The target is a carrier domain-containing protein from Actinomycetes; carrier domains shuttle covalently attached intermediates between enzymes. Its sequence, which may be one domain of a longer protein, is: MTSTQSTHSEVFTVVREVVSDILPEVTDIPGHKHLKDLGADSVDRVEIILALMDHFGVQAPMSDFSAVPDVDRLVAFLAERSTR

The binder is a nanobody, a single antibody domain that reaches its target mainly through three loops, CDR1 to CDR3. The starting design, and so the first baseline, is: QVQLQESGGGLVQAGGSLRLSCAASGTDIEGSMSGWYRQAPGKEREFVATILPNGGTYYADSVKGRFTISRDNAKNTVYLQMNSLKPEDTAVYYCAVRRAFPLPRSGKSRYWGQGTQVTVSS

Backbone model:
């Protein structure tokens, strides 16, 4: 068994940092909101996803992220697939 | 002080090819996430292709199989080889470079080039 689920809060911290860098006026990142609801346009969303995949060593098609409904599920998706 | 200089755009017939270049200064392409976006008149800027620090590549569905992103770390340059061009590919193409995480304490992490026009005639 791996410990990947134990890193949920660590993954969320990185997600918060990436989102804040790309969307600097966002001060609160509720887990139940989709990135578009935080004000991310399509370019912003691609940039956020690619940065996170790079950071966590995730190799997945961009289409896998289109069904992810909110930040909490994004964190879970990354934590399950992280190679770091 | 990060500067991105795009080149290689122009007018080409449908079915033709172009190679775009993005020469960077003030940051290393090898350690960065580098890519191309495009904006056609009256449309939002859209993703075209990116190359990650680890060498992984991603493409928009509309260009997959026709476009190839690459980089030359010695020349600090990112390339976009565009084959089988279509009139729908007509747009201004922008190079974008983002420093790898973790983020610096200050300053911007993402930079854009000035854009280069690609026009594909039928």
């Amino acid at each position: 068994m791996t410990s990947t689920q134990s890193t949920h809060s660590e993954v969320f911290t990185v997600v918060r940092e990436v989102v804040s860098d790309i969307l600097p006026e966002v001060t609160d990142i509720p887990g139940h909101k989709h990135l578009k609801d935080l004000g991310a346009d399509s370019v912003d969303r691609v940039e956020i996803i690619l940065a996170l995949m790079d950071h966590f060593g995730v190799q997945a098609p961009m289409s896998d992220f289109s069904a992810v409904p909110d930040v909490d599920r994004l964190v879970a998706f990354l934590a399950e697939r992280s190679t770091r | 002080q990060v500067q991105l200089q795009e080149s290689g755009g122009g007018l080409v017939q449908a079915g033709g090819s172009l190679r775009l270049s993005c020469a960077a200064s003030g940051t290393d392409i090898e350690g960065s996430m580098s890519g191309w976006y495009r904006q056609a008149p009256g449309k939002e800027r859209e993703f075209v292709a990116t190359i990650l620090p680890n060498g992984g590549t991603y493409y928009a569905d509309s260009v997959k199989g026709r476009f190839t992103i690459s980089r030359d770390n010695a020349k600090n340059t990112v390339y976009l080889q565009m084959n089988s061009l279509k009139p729908e590919d007509t747009a201004v193409y922008y190079c974008a470079v983002r420093r790898a995480f973790p983020l610096p304490r200050s300053g911007k992490s993402r930079y854009w080039g000035q854009g280069t026009q690609v026009t594909v005639s039928s």

Residues are numbered sequentially along each chain as shown. Every structure and every effect on binding described here came from a structure prediction model: presumably sensible estimates, but not laboratory measurements.

In the starting model, the nanobody sat on a largely helical face of the target that mixed greasy side chains with acids. Met33 in CDR1 and Thr50 and Tyr58 in CDR2 lay against the target's Leu50, with Tyr58 also reaching the target's Met53. Leu52 and Pro53, also in CDR2, rested on the target's Asp54. CDR3 covered the acidic side: Arg98 formed salt bridges with the target's Asp21 and Glu47 and packed on Ile22, Ser109 hydrogen-bonded to Asp21, and Arg110 paired with Asp44 and Glu47. Framework residues took part too, with Tyr37 and Trp112 against the target's Val43, Phe47 against Val46 and Leu50, and a hydrogen bond from Tyr37 to Glu47.

Each mutant below was built on the baseline, meaning the best design up to that point.

## Trial 1: position 110

The mutation was arginine 110 to histidine, late in CDR3. The mutant ranked better than the starting design and became the new baseline. Arg110 had held salt bridges to the target's Asp44 and Glu47, whereas His110 made only a slight contact with Asp21. The binder's Arg45, a framework residue, now packed on the target's Val43. Losing two salt bridges doesn't explain a gain; one possibility is that a second positive charge beside Arg45 had been a poor fit.

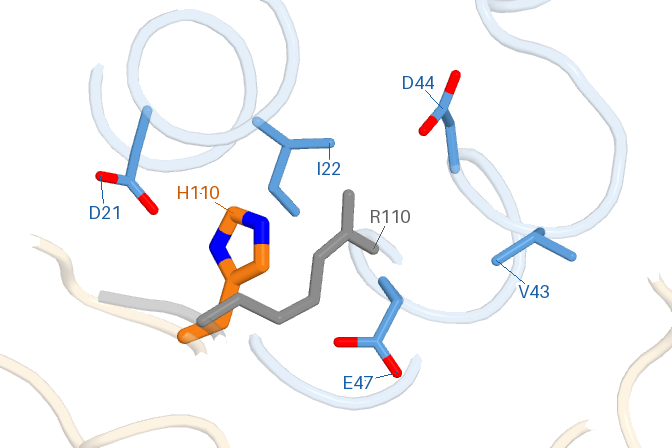
Close-up of arginine 110 to histidine, with the old side chain gray, the new one orange and the target's Asp21, Ile22, Val43, Asp44 and Glu47 blue. The close-ups each come from a single predicted structure, whose polar contacts are dashed; the text goes by what most predictions agree on, which may be fewer bonds.

## Trial 2: positions 52, 103 and 109

This mutant combined leucine 52 to isoleucine in CDR2 with leucine 103 to glycine and serine 109 to asparagine in CDR3. It ranked worse, and the baseline stayed as it was. Leu103 had packed on the target's Asp21, and Gly103, with no side chain, held no steady contact. Asn109 kept the hydrogen bond to Asp21, while position 52 went from light contact with the target's Leu50 and Asp54 to light contact with Asp54 alone. The binder's Phe47 also came away from Leu50. The lost packing fits the predicted loss, but the three mutations can't be separated.

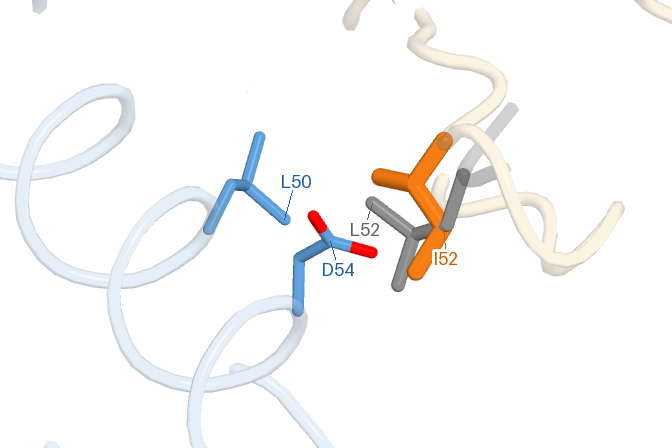
Close-up of leucine 52 to isoleucine, with the target's Leu50 and Asp54.

## Trial 3: positions 98 and 101

Arginine 98 to glycine and phenylalanine 101 to leucine were made together, both in CDR3. The predicted loss was large, and the baseline was kept. Before, Arg98 bridged the target's Asp21 and Glu47, and Phe101 packed among Val14, Glu17, Val18 and His55. After, the model couldn't place the complex with confidence, so there are no new contacts to compare. Removing a charge and an aromatic ring at once plausibly took away too much, though the share of each is unknown.

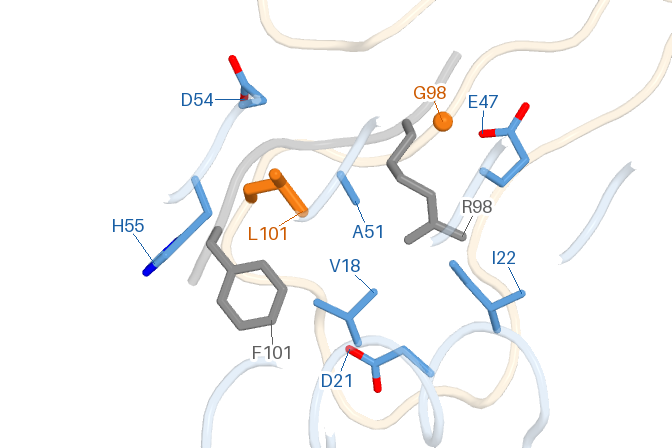
Close-up of phenylalanine 101 to leucine and arginine 98 to glycine, with the target's Val18, Asp21, Ile22, Glu47, Ala51, Asp54 and His55.

## Trial 4: positions 54 and 109

Here asparagine 54 to glutamate in CDR2 was paired with serine 109 to lysine in CDR3. The pair was predicted to impair binding, so the baseline didn't change. Asn54 had only grazed the target's Gln59, and Glu54 found nothing steady. Ser109 had hydrogen-bonded to Asp21; Lys109 lost that contact, even though its positive charge might have been expected to suit an acid. Tyr58 also stopped packing on the target's Met62. The contacts don't show which mutation mattered more.

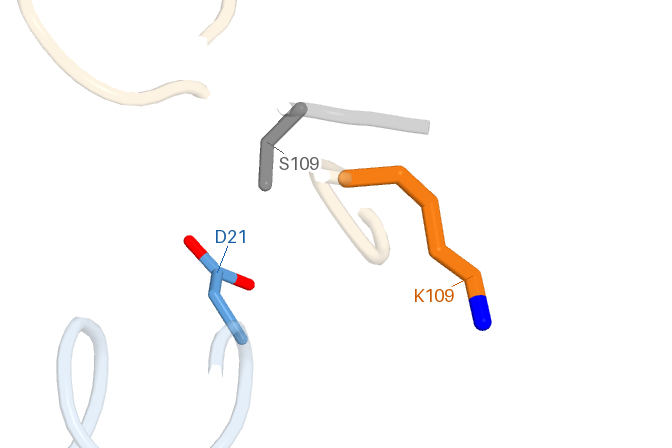
Close-up of serine 109 to lysine, with the target's Asp21.

## Trial 5: position 98

A single mutation, arginine 98 to leucine, changed the middle of the acidic contact. The modelled interface deteriorated badly, and the baseline stood. Arg98 had paired with the target's Asp21 and Glu47 and packed on Ile22, while Leu98 merely lay against Glu47. His110 gained a hydrogen bond to Glu47, but Tyr37 lost its own to the same residue, Tyr58 left Met62 and Phe101 left Val18. The likely reason is charge: leucine can't pair with acids.

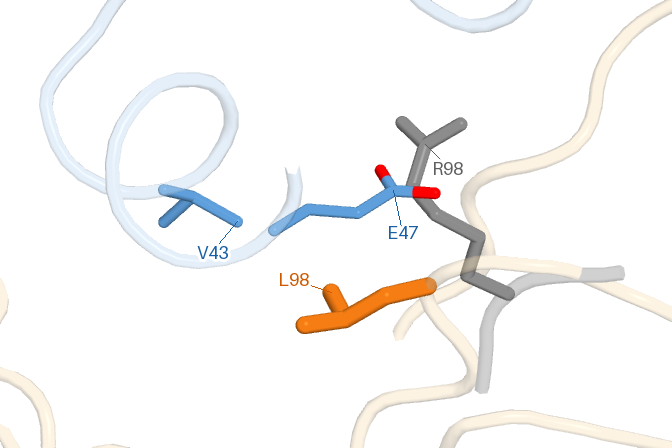
Close-up of arginine 98 to leucine, the old binder laid onto the new pose, with the target's Val43 and Glu47.

## Trial 6: positions 54 and 109

Two aspartates were introduced: asparagine 54 to aspartate and serine 109 to aspartate. This mutant ranked worse and wasn't carried forward. Asp109 replaced a hydrogen bond to the target's Asp21 with a negative charge close to that same acid, and repulsion between them probably contributed. Asp54 lost the faint touch on Gln59. Elsewhere, His110 packed on Glu47, but Phe47 left the target's Leu50 and Leu103 left Asp21.

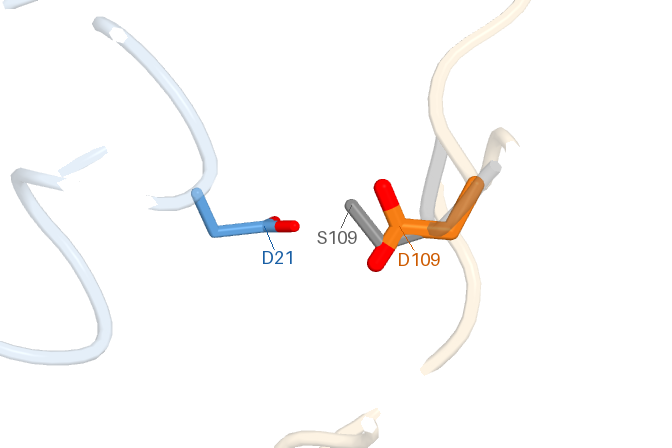
Close-up of serine 109 to aspartate, with the target's Asp21.

## Trial 7: positions 50, 58 and 98

Threonine 50 to valine and tyrosine 58 to leucine, both in CDR2, came with arginine 98 to phenylalanine in CDR3. Binding was predicted to be greatly diminished, and the baseline remained. Val50 packed on the target's Leu50 just as Thr50 had. Leu58 kept Met53 but gave up Leu50 and Met62, and Phe98 packed on Glu47 without either salt bridge. His110 took up contact with Glu47 as Tyr37 lost it, and Phe47 left Leu50. Loss of the positive charge at 98 is a reasonable part of the explanation, as leucine there had also ranked far worse by itself.

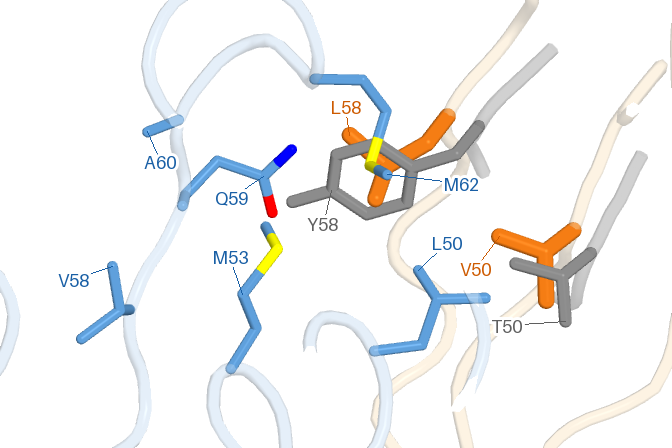
Close-up of tyrosine 58 to leucine and threonine 50 to valine, with the target's Leu50, Met53, Val58, Gln59, Ala60 and Met62.

## Trial 8: position 53

Proline 53 to asparagine altered the CDR2 residue resting on the target's Asp54. The ranking was essentially unchanged, and the baseline was retained. Pro53 had packed on Asp54; in the mutant, the backbone of Asn53 hydrogen-bonded to it instead. Leu52 now packed on the target's Leu50, and the Tyr58 side chain hydrogen-bonded to the backbone of Ala60. One form of contact with Asp54 seems to have stood in for another.

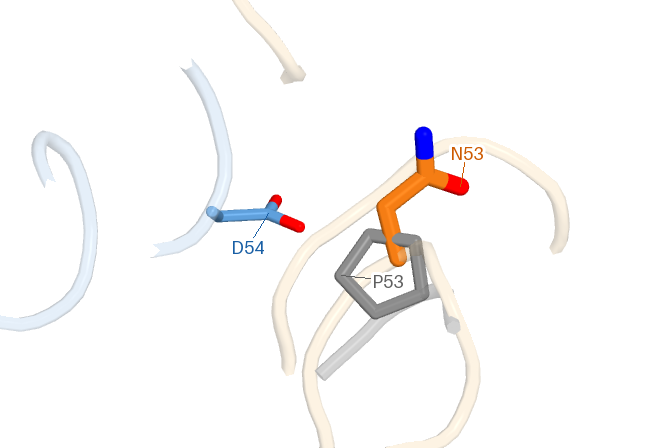
Close-up of proline 53 to asparagine, with the target's Asp54.

## Trial 9: positions 33 and 58

Methionine 33 to tryptophan in CDR1 was combined with tyrosine 58 to leucine in CDR2. The mutant ranked far worse, leaving the baseline in place. Met33 had packed on the target's Leu50 and Ala51, and Tyr58 on Leu50, Met53 and Met62. With both changed, the model gave no trustworthy placement. Tryptophan may be too large beside Ala51, but this pair can't settle that.

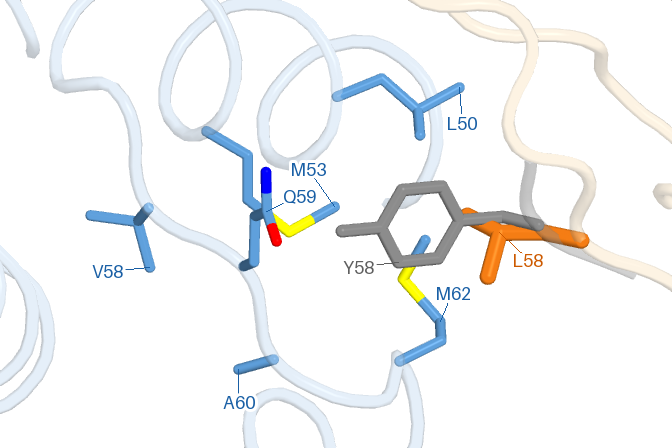
Close-up of tyrosine 58 to leucine, with the target's Leu50, Met53, Val58, Gln59, Ala60 and Met62.

## Trial 10: positions 50 and 110

This mutant joined threonine 50 to valine with histidine 110 to glutamate. A predicted gain followed, and it became the new baseline. Val50 kept the packing on the target's Leu50. Glu110 sat near the target's Glu47, an apparently unfavorable pairing of like charges, but Arg45 now formed a salt bridge with Asp44. Some packing was lost: Met33 from Ala51, Phe47 from Leu50 and Trp112 from Val43. The new salt bridge may have helped, but the contacts don't fully account for the gain or divide it between the mutations.

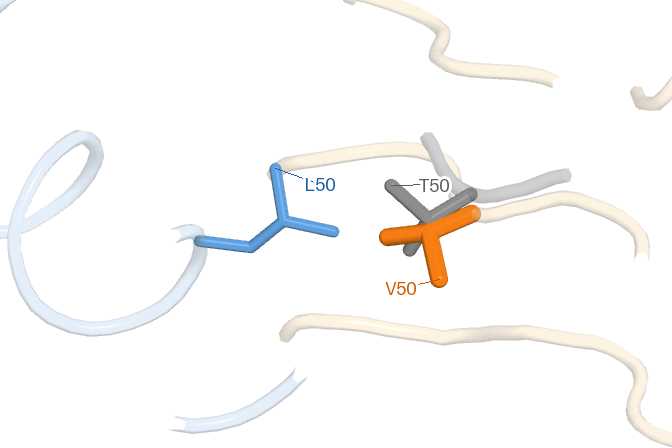
Close-up of threonine 50 to valine, with the target's Leu50.

## Trial 11: position 103

Leucine 103 to asparagine tested one CDR3 residue alone. The mutant ranked worse, and the baseline held. Leu103 had packed on the target's Glu17 and Asp21; Asn103 made no steady contact with either. The shorter, more polar side chain probably gave up useful packing, which also fits the earlier mutant with glycine here.

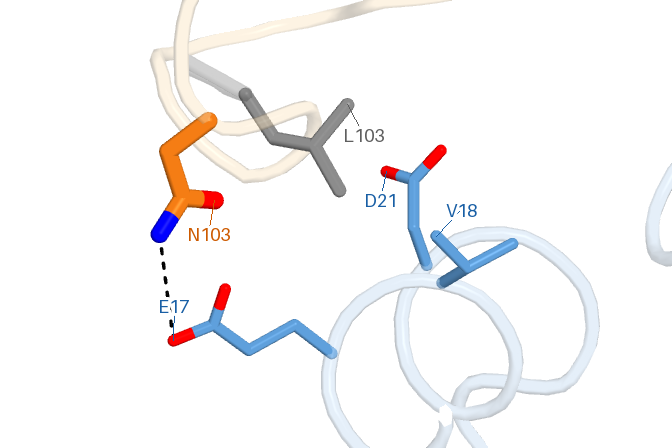
Close-up of leucine 103 to asparagine, with the target's Glu17, Val18 and Asp21.

## Trial 12: position 58

Tyrosine 58 to arginine put a positive charge in the greasy part of the CDR2 contact. A large predicted loss resulted, and the baseline was unchanged. Tyr58 had packed on the target's Leu50, Met53 and Met62, and Arg58 kept all but Met53. Met33 regained Ala51, but Arg45 lost its salt bridge with Asp44. A charged chain is likely a poorer match than an aromatic ring for this greasy patch.

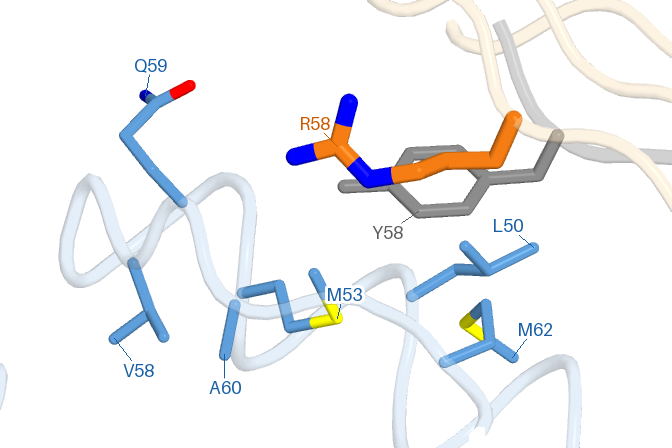
Close-up of tyrosine 58 to arginine, with the target's Leu50, Met53, Val58, Gln59, Ala60 and Met62.

## Trial 13: positions 108 and 110

Lysine 108 to isoleucine accompanied glutamate 110 to arginine, both in CDR3. The pair ranked far worse and was dropped. Position 108 had no steady contact before or after. Arg110 regained salt bridges with the target's Asp44 and Glu47, yet Arg45 lost its own with Asp41 and Asp44. The two arginines may have competed for the same acids, although the isoleucine could also have played a part.

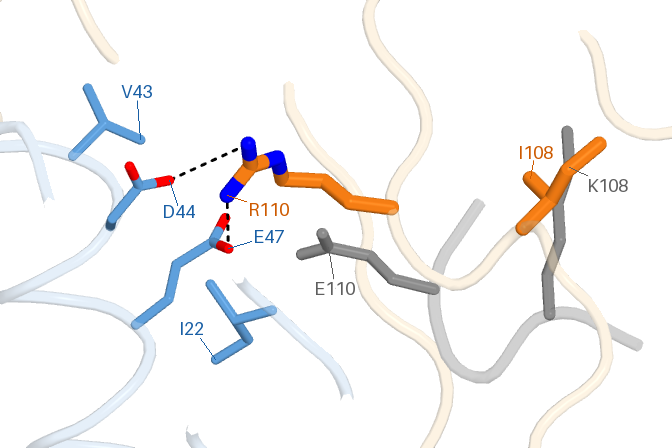
Close-up of glutamate 110 to arginine and lysine 108 to isoleucine, with the target's Ile22, Val43, Asp44 and Glu47.

## Trial 14: positions 58 and 110

Tyrosine 58 to arginine returned, this time with glutamate 110 to asparagine. Binding was again predicted to be much impaired, and the baseline stayed. Arg58 packed on the target's Met53 and Met62, and its side chain hydrogen-bonded to the backbone of Val58, but contact with Leu50 was gone. Asn110 touched nothing steadily. Trp112 regained Val43, while Arg45 lost its salt bridges with Asp41 and Asp44 and Leu52 left Asp54. Arginine 58 had ranked far worse alone, so it could account for much of this; the effect of Asn110 remains unclear.

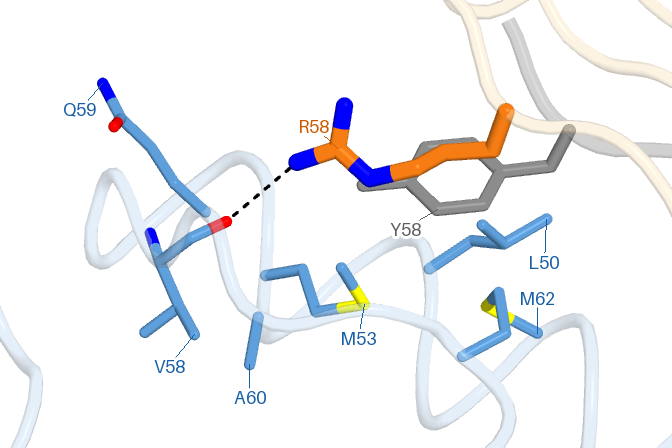
Close-up of tyrosine 58 to arginine, with the target's Leu50, Met53, Val58, Gln59, Ala60 and Met62.

## Trial 15: positions 98, 104 and 108

Three CDR3 mutations were combined: arginine 98 to leucine, proline 104 to aspartate and lysine 108 to isoleucine. The modelled interface deteriorated sharply, and the baseline was kept. The binder shifted on the target. Leu98 only brushed Glu47, Asp104 made no steady contact and Ile108 met Asp21 lightly. Phe101 gained Asp54, but Tyr37 lost Glu47 and Arg45 lost its salt bridge with Asp44. Loss of the charge at 98 fits this result, as it did when leucine was tried there alone.

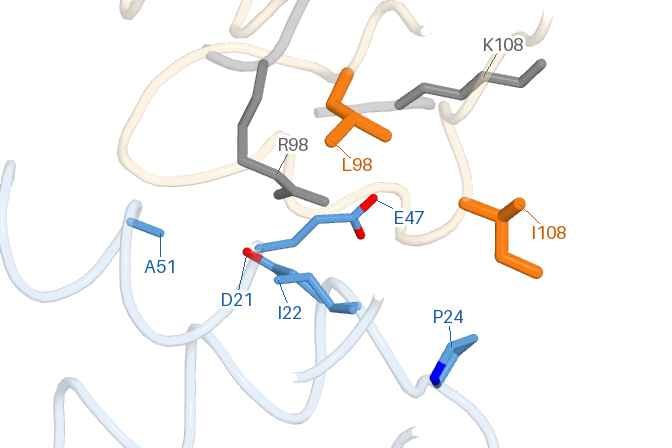
Close-up of arginine 98 to leucine and lysine 108 to isoleucine, with the target's Asp21, Ile22, Pro24, Glu47 and Ala51.

## Trial 16: positions 52, 58 and 101

This mutant carried leucine 52 to methionine and tyrosine 58 to tryptophan in CDR2, plus phenylalanine 101 to aspartate in CDR3. It ranked far worse, and the baseline didn't move. Leu52 had packed on the target's Asp54, Tyr58 on Leu50, Met53 and Met62, and Phe101 on Val14, Glu17, Val18 and His55. No reliable pose came back. A negative charge replacing Phe101 near Glu17 is a plausible culprit, but nothing here isolates it.

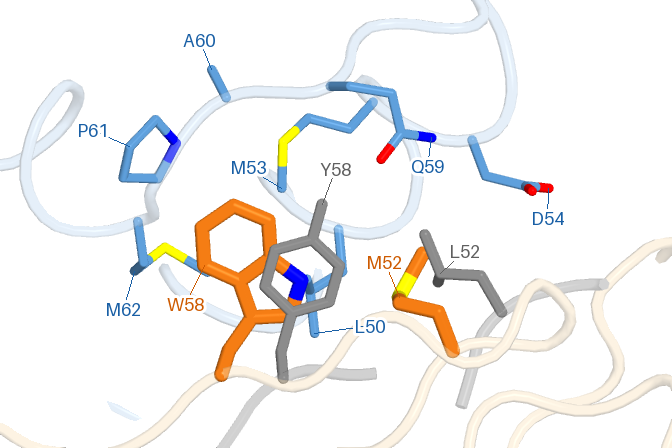
Close-up of tyrosine 58 to tryptophan and leucine 52 to methionine, with the target's Leu50, Met53, Asp54, Gln59, Ala60, Pro61 and Met62.

## Trial 17: position 58

Tyrosine 58 to aspartate was made alone. It was predicted to impair binding severely, so the baseline survived. Asp58 packed on the target's Met62, and its side chain hydrogen-bonded to that residue's backbone, but contact with Leu50 and Met53 disappeared. Met33 gained Ala51, and Leu52 lost Asp54. A small, charged side chain probably can't replace the tyrosine's broad greasy surface.

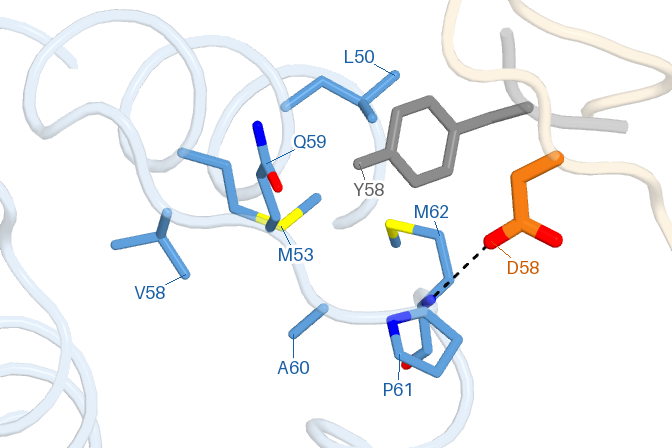
Close-up of tyrosine 58 to aspartate, with the target's Leu50, Met53, Val58, Gln59, Ala60, Pro61 and Met62.

## Trial 18: positions 33, 52 and 106

Methionine 33 to isoleucine in CDR1, leucine 52 to methionine in CDR2 and serine 106 to proline in CDR3 were made together. The mutant ranked better and replaced the baseline. Met33 had packed on the target's Leu50; Ile33 reached Leu50, Ala51 and Asp54. Met52 kept Asp54 and added Leu50, and the Tyr58 side chain gained a hydrogen bond to the backbone of Ala60. Position 106 had no steady contact before or after. Fuller greasy packing is a fair explanation, though the three contributions can't be told apart.

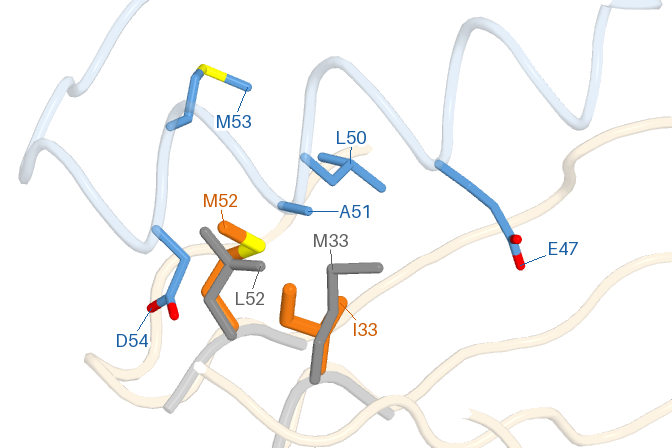
Close-up of methionine 33 to isoleucine and leucine 52 to methionine, with the target's Glu47, Leu50, Ala51, Met53 and Asp54.

## The best design

That last mutant was the overall best, ranking far better than the starting design, with a confidently predicted interface. It carried isoleucine 33, valine 50, methionine 52, proline 106 and glutamate 110. Its sequence is: QVQLQESGGGLVQAGGSLRLSCAASGTDIEGSISGWYRQAPGKEREFVAVIMPNGGTYYADSVKGRFTISRDNAKNTVYLQMNSLKPEDTAVYYCAVRRAFPLPRPGKSEYWGQGTQVTVSS

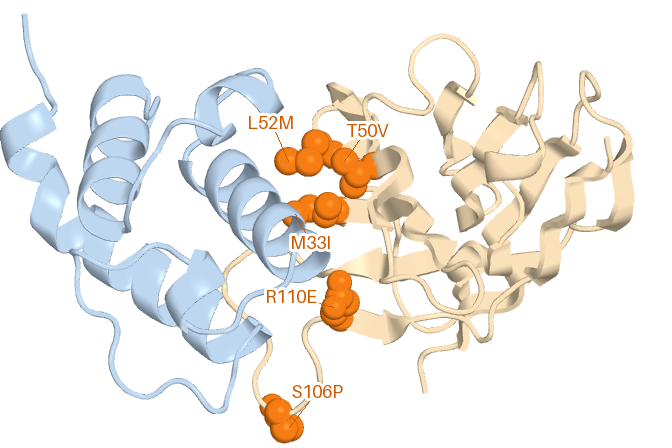
The whole final complex, with the target pale blue, the binder pale orange and the side chains that differ from the start shown as orange spheres.

## What this target wants from a binder

The predictions favored a binder that matches two neighboring surfaces, one acidic and one greasy.

On the acidic side, position 98 called for arginine, which paired with the target's Asp21 and Glu47. Leucine alone ranked far worse, and every other mutant lacking this arginine did too. More positive charge wasn't automatically better, however. At position 110, histidine outranked arginine, and glutamate was part of a further gain, while the return to arginine came with a large loss alongside another mutation. The predictions favored leaving Asp41 and Asp44 to Arg45.

On the greasy side, tyrosine 58 was the clearest requirement. Arginine and aspartate each ranked far worse alone, and leucine and tryptophan appeared only in combinations that also fared badly. An aromatic side chain that covers the target's Leu50, Met53 and Met62 and can also hydrogen-bond seems to suit the site. Around it, isoleucine 33, valine 50 and methionine 52 gave compact greasy contact with Leu50, but each arrived in a combination, so their separate worth is uncertain. Tryptophan at 33 looked risky, with the same caveat.

Leucine 103 was worth keeping for its packing near Asp21, since asparagine alone ranked worse. Serine 109 is best left as it is for now: asparagine, lysine and aspartate all appeared in mutants that ranked worse, though never alone. Phenylalanine 101 filled a pocket-like cluster of contacts and was lost only in mutants that failed to give a confident pose, again alongside other changes. Position 53 was tolerant, with proline and asparagine ranking about the same.

The main things to avoid, as the predictions have it, are losing the positive charge at 98, putting a charge at 58, and placing a negative charge beside Asp21.